Designing a minibinder against an Enterococcus LytTR domain

How does a small protein hold a surface that mixes greasy side chains with charged ones? It must shield the former from water without stranding the latter or crowding either. The target is an HTH LytTR-type domain-containing protein from Enterococcus, and the binder has 89 residues. All structures and outcomes here come from computation, and none has been measured.

Target sequence: MKIKWFFDPQLDRNQANISLHPSQRHLVSRFEQTLQEEPILEVIEPQTHRKKYLPVTKILAIEAMDHLSKVYPLHEEVVYAKGRLKDFAYLADVGLVRINNTTIINLNEIESFQTERNACLSVYTTQKQVFRVSRHYVKMIRQQFLDGQKGGN

Starting binder, the initial running best: QSPSFRKLFGFDEGEGEEGLDEVPIDPDLPPDEQLDRLRRLAFVAIESGEPALLDRLDEAVEAARRDPRLRDPRLVKRAFFMYAVALAQ

1. What does p.Val85Met do in the binder's fourth helix? Predicted binding is far weaker. Valine rests against target Val138 and Arg142, whereas methionine leaves no reliable model of the complex. The longer chain probably lacks room.

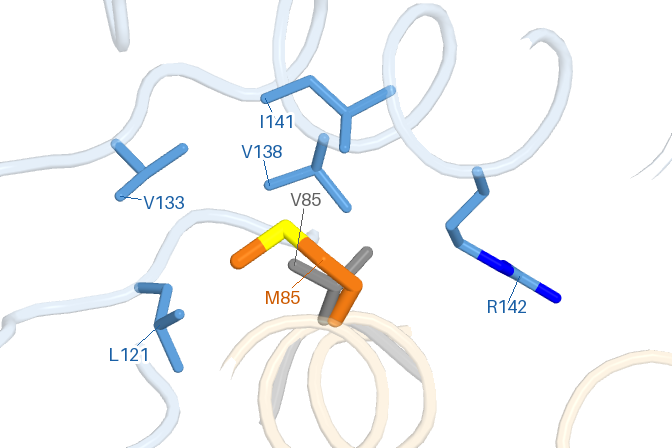
p.Val85Met near target Val138, Ile141 and Arg142, with the old side chain gray, the new one orange and target residues blue. Throughout, dashed lines are the polar contacts of just the one model drawn; the description keeps to bonds found in a majority of the models.

2. How does p.Met82Leu fare in the same helix? Predicted binding weakens. Methionine contacts target Ile141 and Phe145; leucine keeps only Phe145, perhaps because its branched chain has less reach. New contacts from binder Arg39 and Ala42 evidently do not compensate.

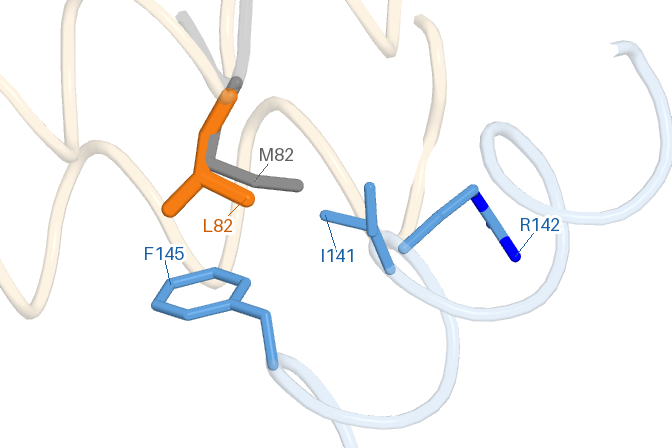
p.Met82Leu with target Ile141, Arg142 and Phe145.

3. Does p.Lys77Arg, which keeps the positive charge, make a difference? It gives weaker predicted binding. Both side chains lie against target Asn108, but only lysine hydrogen-bonds to its backbone. Binder Arg65 also loses its bond to the target's Glu111 backbone, so the cost may be shared.

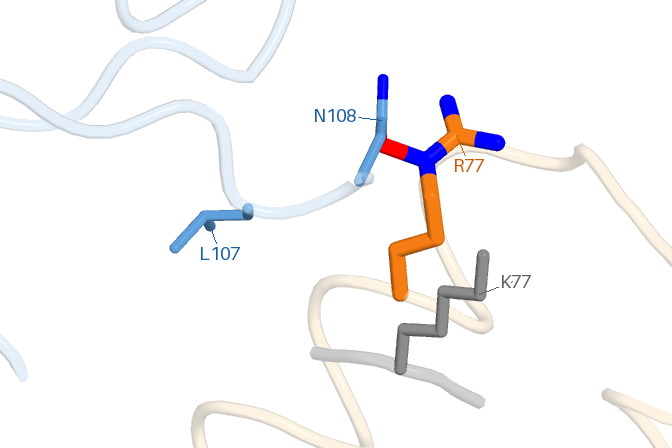
p.Lys77Arg with target Leu107 and Asn108.

4. What about p.Phe11Leu, in the loop after the first helix? Predicted binding is essentially unchanged. Phenylalanine touches target Phe145 and Gln149, while leucine makes no lasting contact, suggesting that the ring contributes little. The starting design remains the running best.

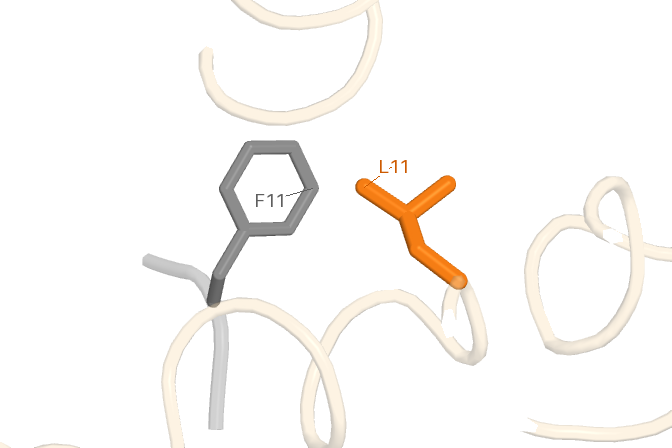
p.Phe11Leu, with the old binder laid onto the new pose and no target residue close enough to draw.

5. What follows from p.Arg74Ser in the fourth helix? Predicted binding is stronger, and this design becomes the running best. Arginine hydrogen-bonds to the backbone of target Asp93; serine only grazes target Asn108. The binder repositions, its Lys77 losing the bond to Asn108 while its Arg39 and Phe43 reach target Gln149 and Lys150. Those two contacts also appear in the less favorable design 3, so they are an unconvincing explanation. Releasing the arginine may allow better overall seating.

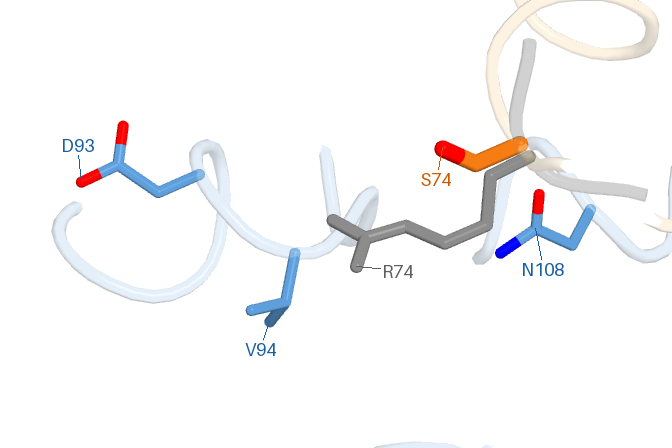
p.Arg74Ser with target Asp93, Val94 and Asn108.

6. With Ser74 carried forward, what does p.Ala84Ile bring? Much weaker predicted binding. Alanine's methyl group nestles against target Phe113 and Leu121, but with isoleucine the binder finds no dependable placement. A branched side chain may hold the helix off this hydrophobic surface.

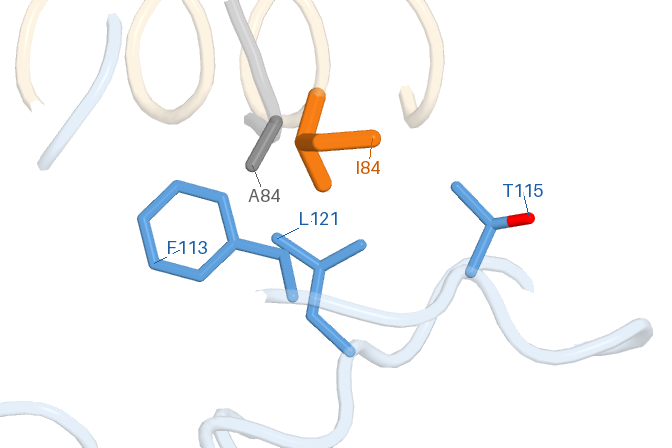
p.Ala84Ile with target Phe113, Thr115 and Leu121.

7. How does p.Gln89Arg play out at the binder's last residue? Predicted binding weakens sharply. In the running best, glutamine contacts target Val138 and hydrogen-bonds to target Arg142. Arginine does neither, merely brushing target Ala119, and the backbones of binder Ile46 and Glu47 lose their bonds to Arg142 too. Repulsion between the two positive charges is a plausible cause.

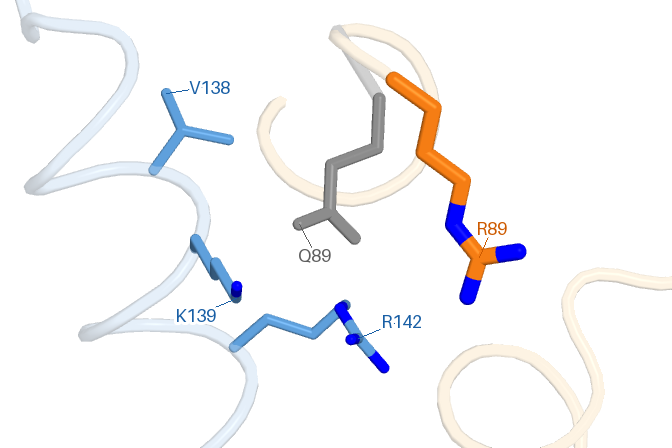
p.Gln89Arg with target Val138, Lys139 and Arg142.

8. What happens with p.Ile46Thr in the second helix? Predicted binding is weaker. Threonine keeps isoleucine's backbone bond to target Arg142 and its contacts with Arg142, Phe145 and Leu146, and binder Lys77 even regains its bond to Asn108. The contacts do not explain the loss, though a hydroxyl may be costly to bury among nonpolar neighbors.

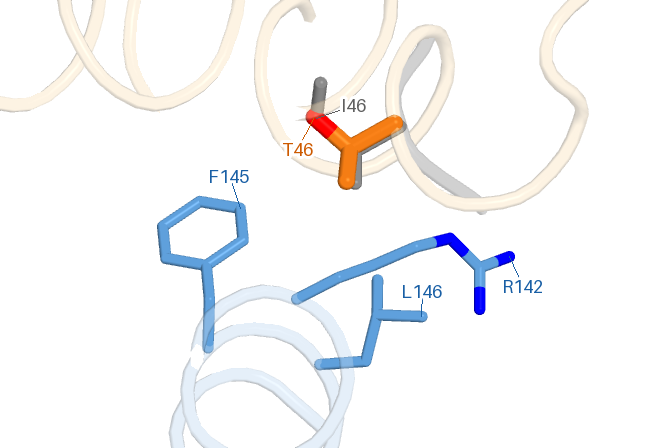
p.Ile46Thr with target Arg142, Phe145 and Leu146.

9. Back in the fourth helix, what is the effect of p.Met82Trp? Predicted binding becomes far weaker. Methionine lies across target Ile141 and Phe145, whereas tryptophan yields no credible arrangement of the pair. Together with the leucine result, this suggests a space suited to a slender, flexible chain.

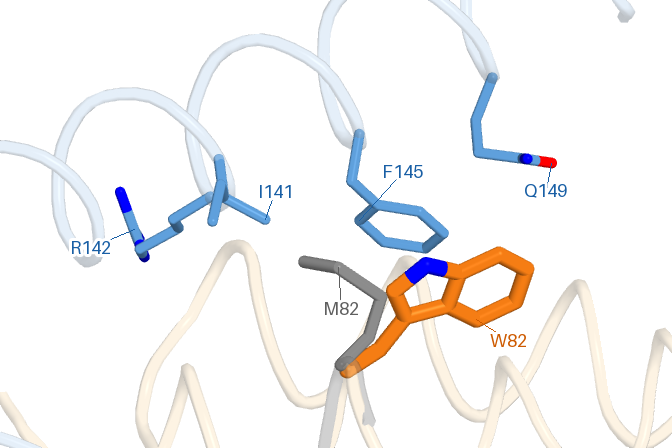
p.Met82Trp with target Ile141, Arg142, Phe145 and Gln149.

10. And its neighbor, with p.Phe81Leu? Here predicted binding is much weaker. The phenyl ring sits among target Leu107, Ile110, Val123, Val133 and Ile141; with leucine, the binder's position becomes uncertain. Leucine is also hydrophobic but probably too small to fill this pocket.

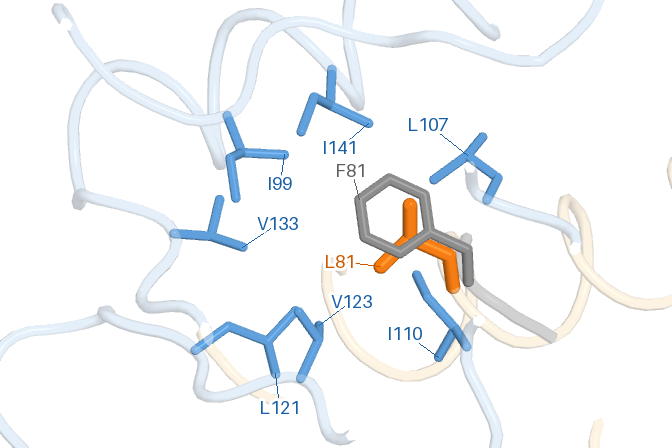
p.Phe81Leu with target Leu107, Ile110, Val123, Val133 and Ile141.

11. Where does p.Glu47Asn lead? To weaker predicted binding. This second-helix residue keeps its backbone bond to target Arg142 and adds contact with target Leu146, while binder Arg78 bonds to the target's Ala92 backbone. However, binder Gln89 loses its bond to Arg142. That loss, or the missing negative charge near the arginine, may outweigh the gains.

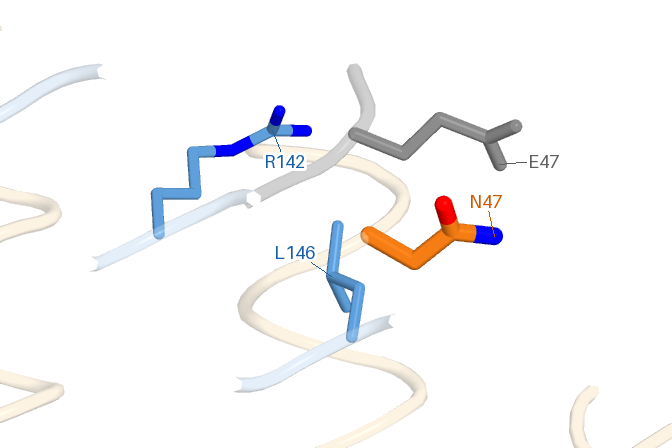
p.Glu47Asn with target Arg142 and Leu146.

12. What comes of p.Leu87Tyr, late in the fourth helix? Predicted binding is substantially weaker. Tyrosine retains leucine's contact with target Phe113 and adds Thr115, but the binder moves, its Ala88 trading target Val138 for Leu121. The larger ring seems to lever the helix out of place.

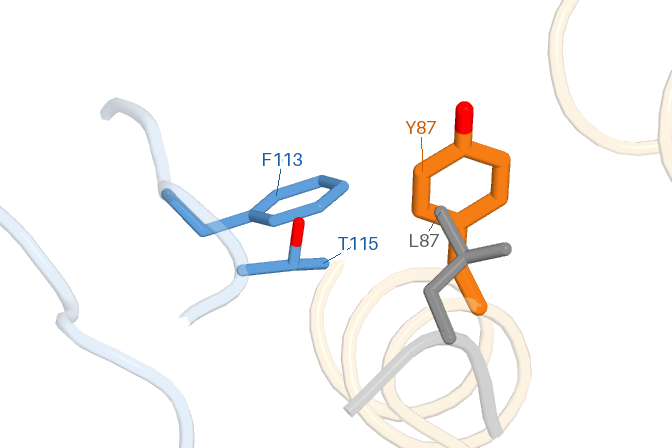
p.Leu87Tyr with target Phe113 and Thr115.

13. Does p.Ala42Ser matter in the second helix? Predicted binding stays about the same, and the mutation is not kept. Alanine and serine both just skim target Phe145, so the hydroxyl probably has little to gain or disturb.

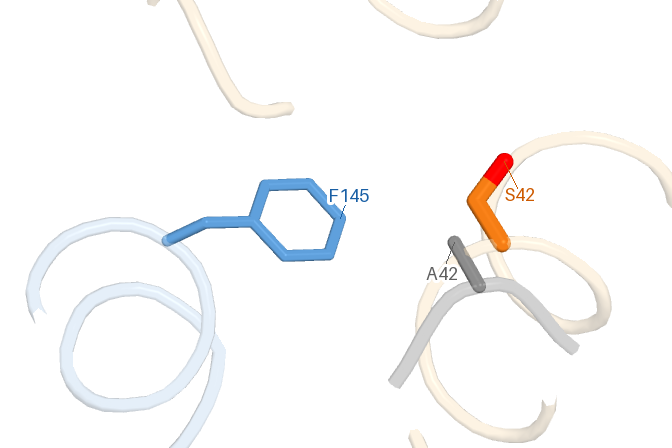
p.Ala42Ser with target Phe145.

14. How does an unbranched chain do in p.Ala84Met? Predicted binding is far weaker. Alanine's fit against target Phe113 and Leu121 gives way to a complex that cannot be modelled with confidence. Since isoleucine does likewise, size looks more important here than branching.

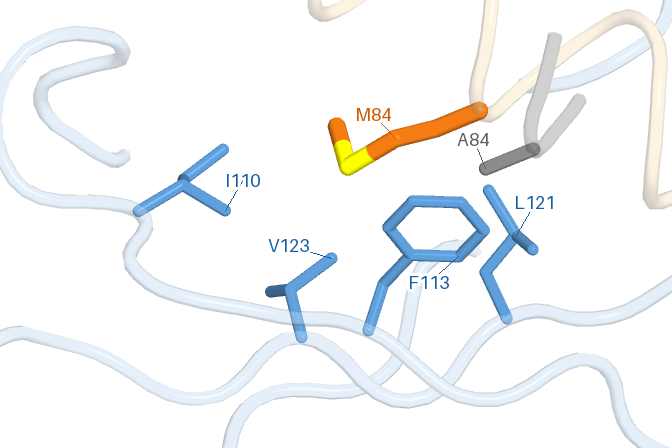
p.Ala84Met with target Ile110, Phe113, Leu121 and Val123.

15. What does p.Ile46Val do to the running best? It makes predicted binding stronger, and the mutation is kept. Valine preserves the backbone bond to target Arg142 and the contacts with Arg142, Phe145 and Leu146, so the contacts alone offer no explanation. Being one carbon smaller, it may fit more comfortably. Threonine has nearly the same shape yet fares worse, which points to a preference for a nonpolar side chain.

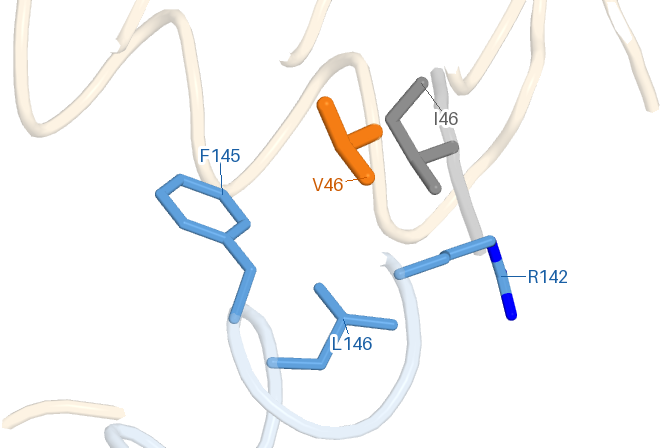
p.Ile46Val with target Arg142, Phe145 and Leu146.

The best design overall carries p.Arg74Ser and p.Ile46Val, with a confidently modelled interface and stronger predicted binding than the start.

Final binder: QSPSFRKLFGFDEGEGEEGLDEVPIDPDLPPDEQLDRLRRLAFVAVESGEPALLDRLDEAVEAARRDPRLRDPSLVKRAFFMYAVALAQ

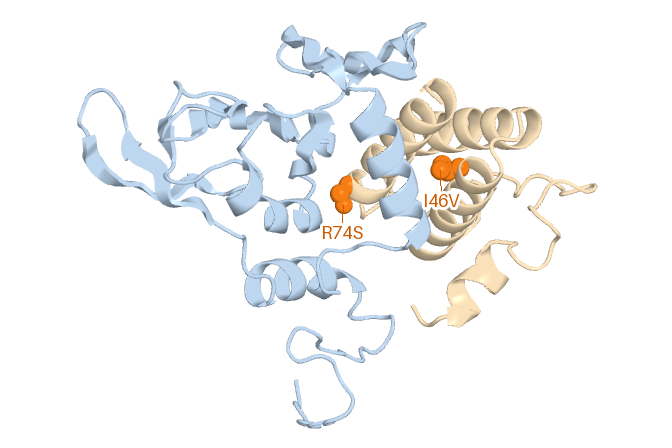
The final complex, with the target pale blue, the binder pale orange and side chains that differ from the start as orange spheres.

So what does this target want? The predictions favor a closely fitted hydrophobic face on the binder's fourth helix: aromatic Phe81 in the pocket around target Leu107, Ile110 and Ile141, flexible Met82 against Phe145, tiny Ala84 against Phe113 and Leu121, and compact Val85 against Val138. Binder Leu87 also covers Phe113, as do the untested Phe80 and Tyr83.

Around target Arg142, they favor nonpolar Val46, acidic Glu47 and neutral Gln89, with the first two offering backbone hydrogen bonds and the last a further bond. At the edge, they prefer serine to arginine at binder position 74 and lysine to arginine at 77, while 11 and 42 tolerate the mutations tried. They argue against extra bulk at 82, 84, 85 or 87, a smaller residue at 81, a hydroxyl at 46 and a positive charge at 89.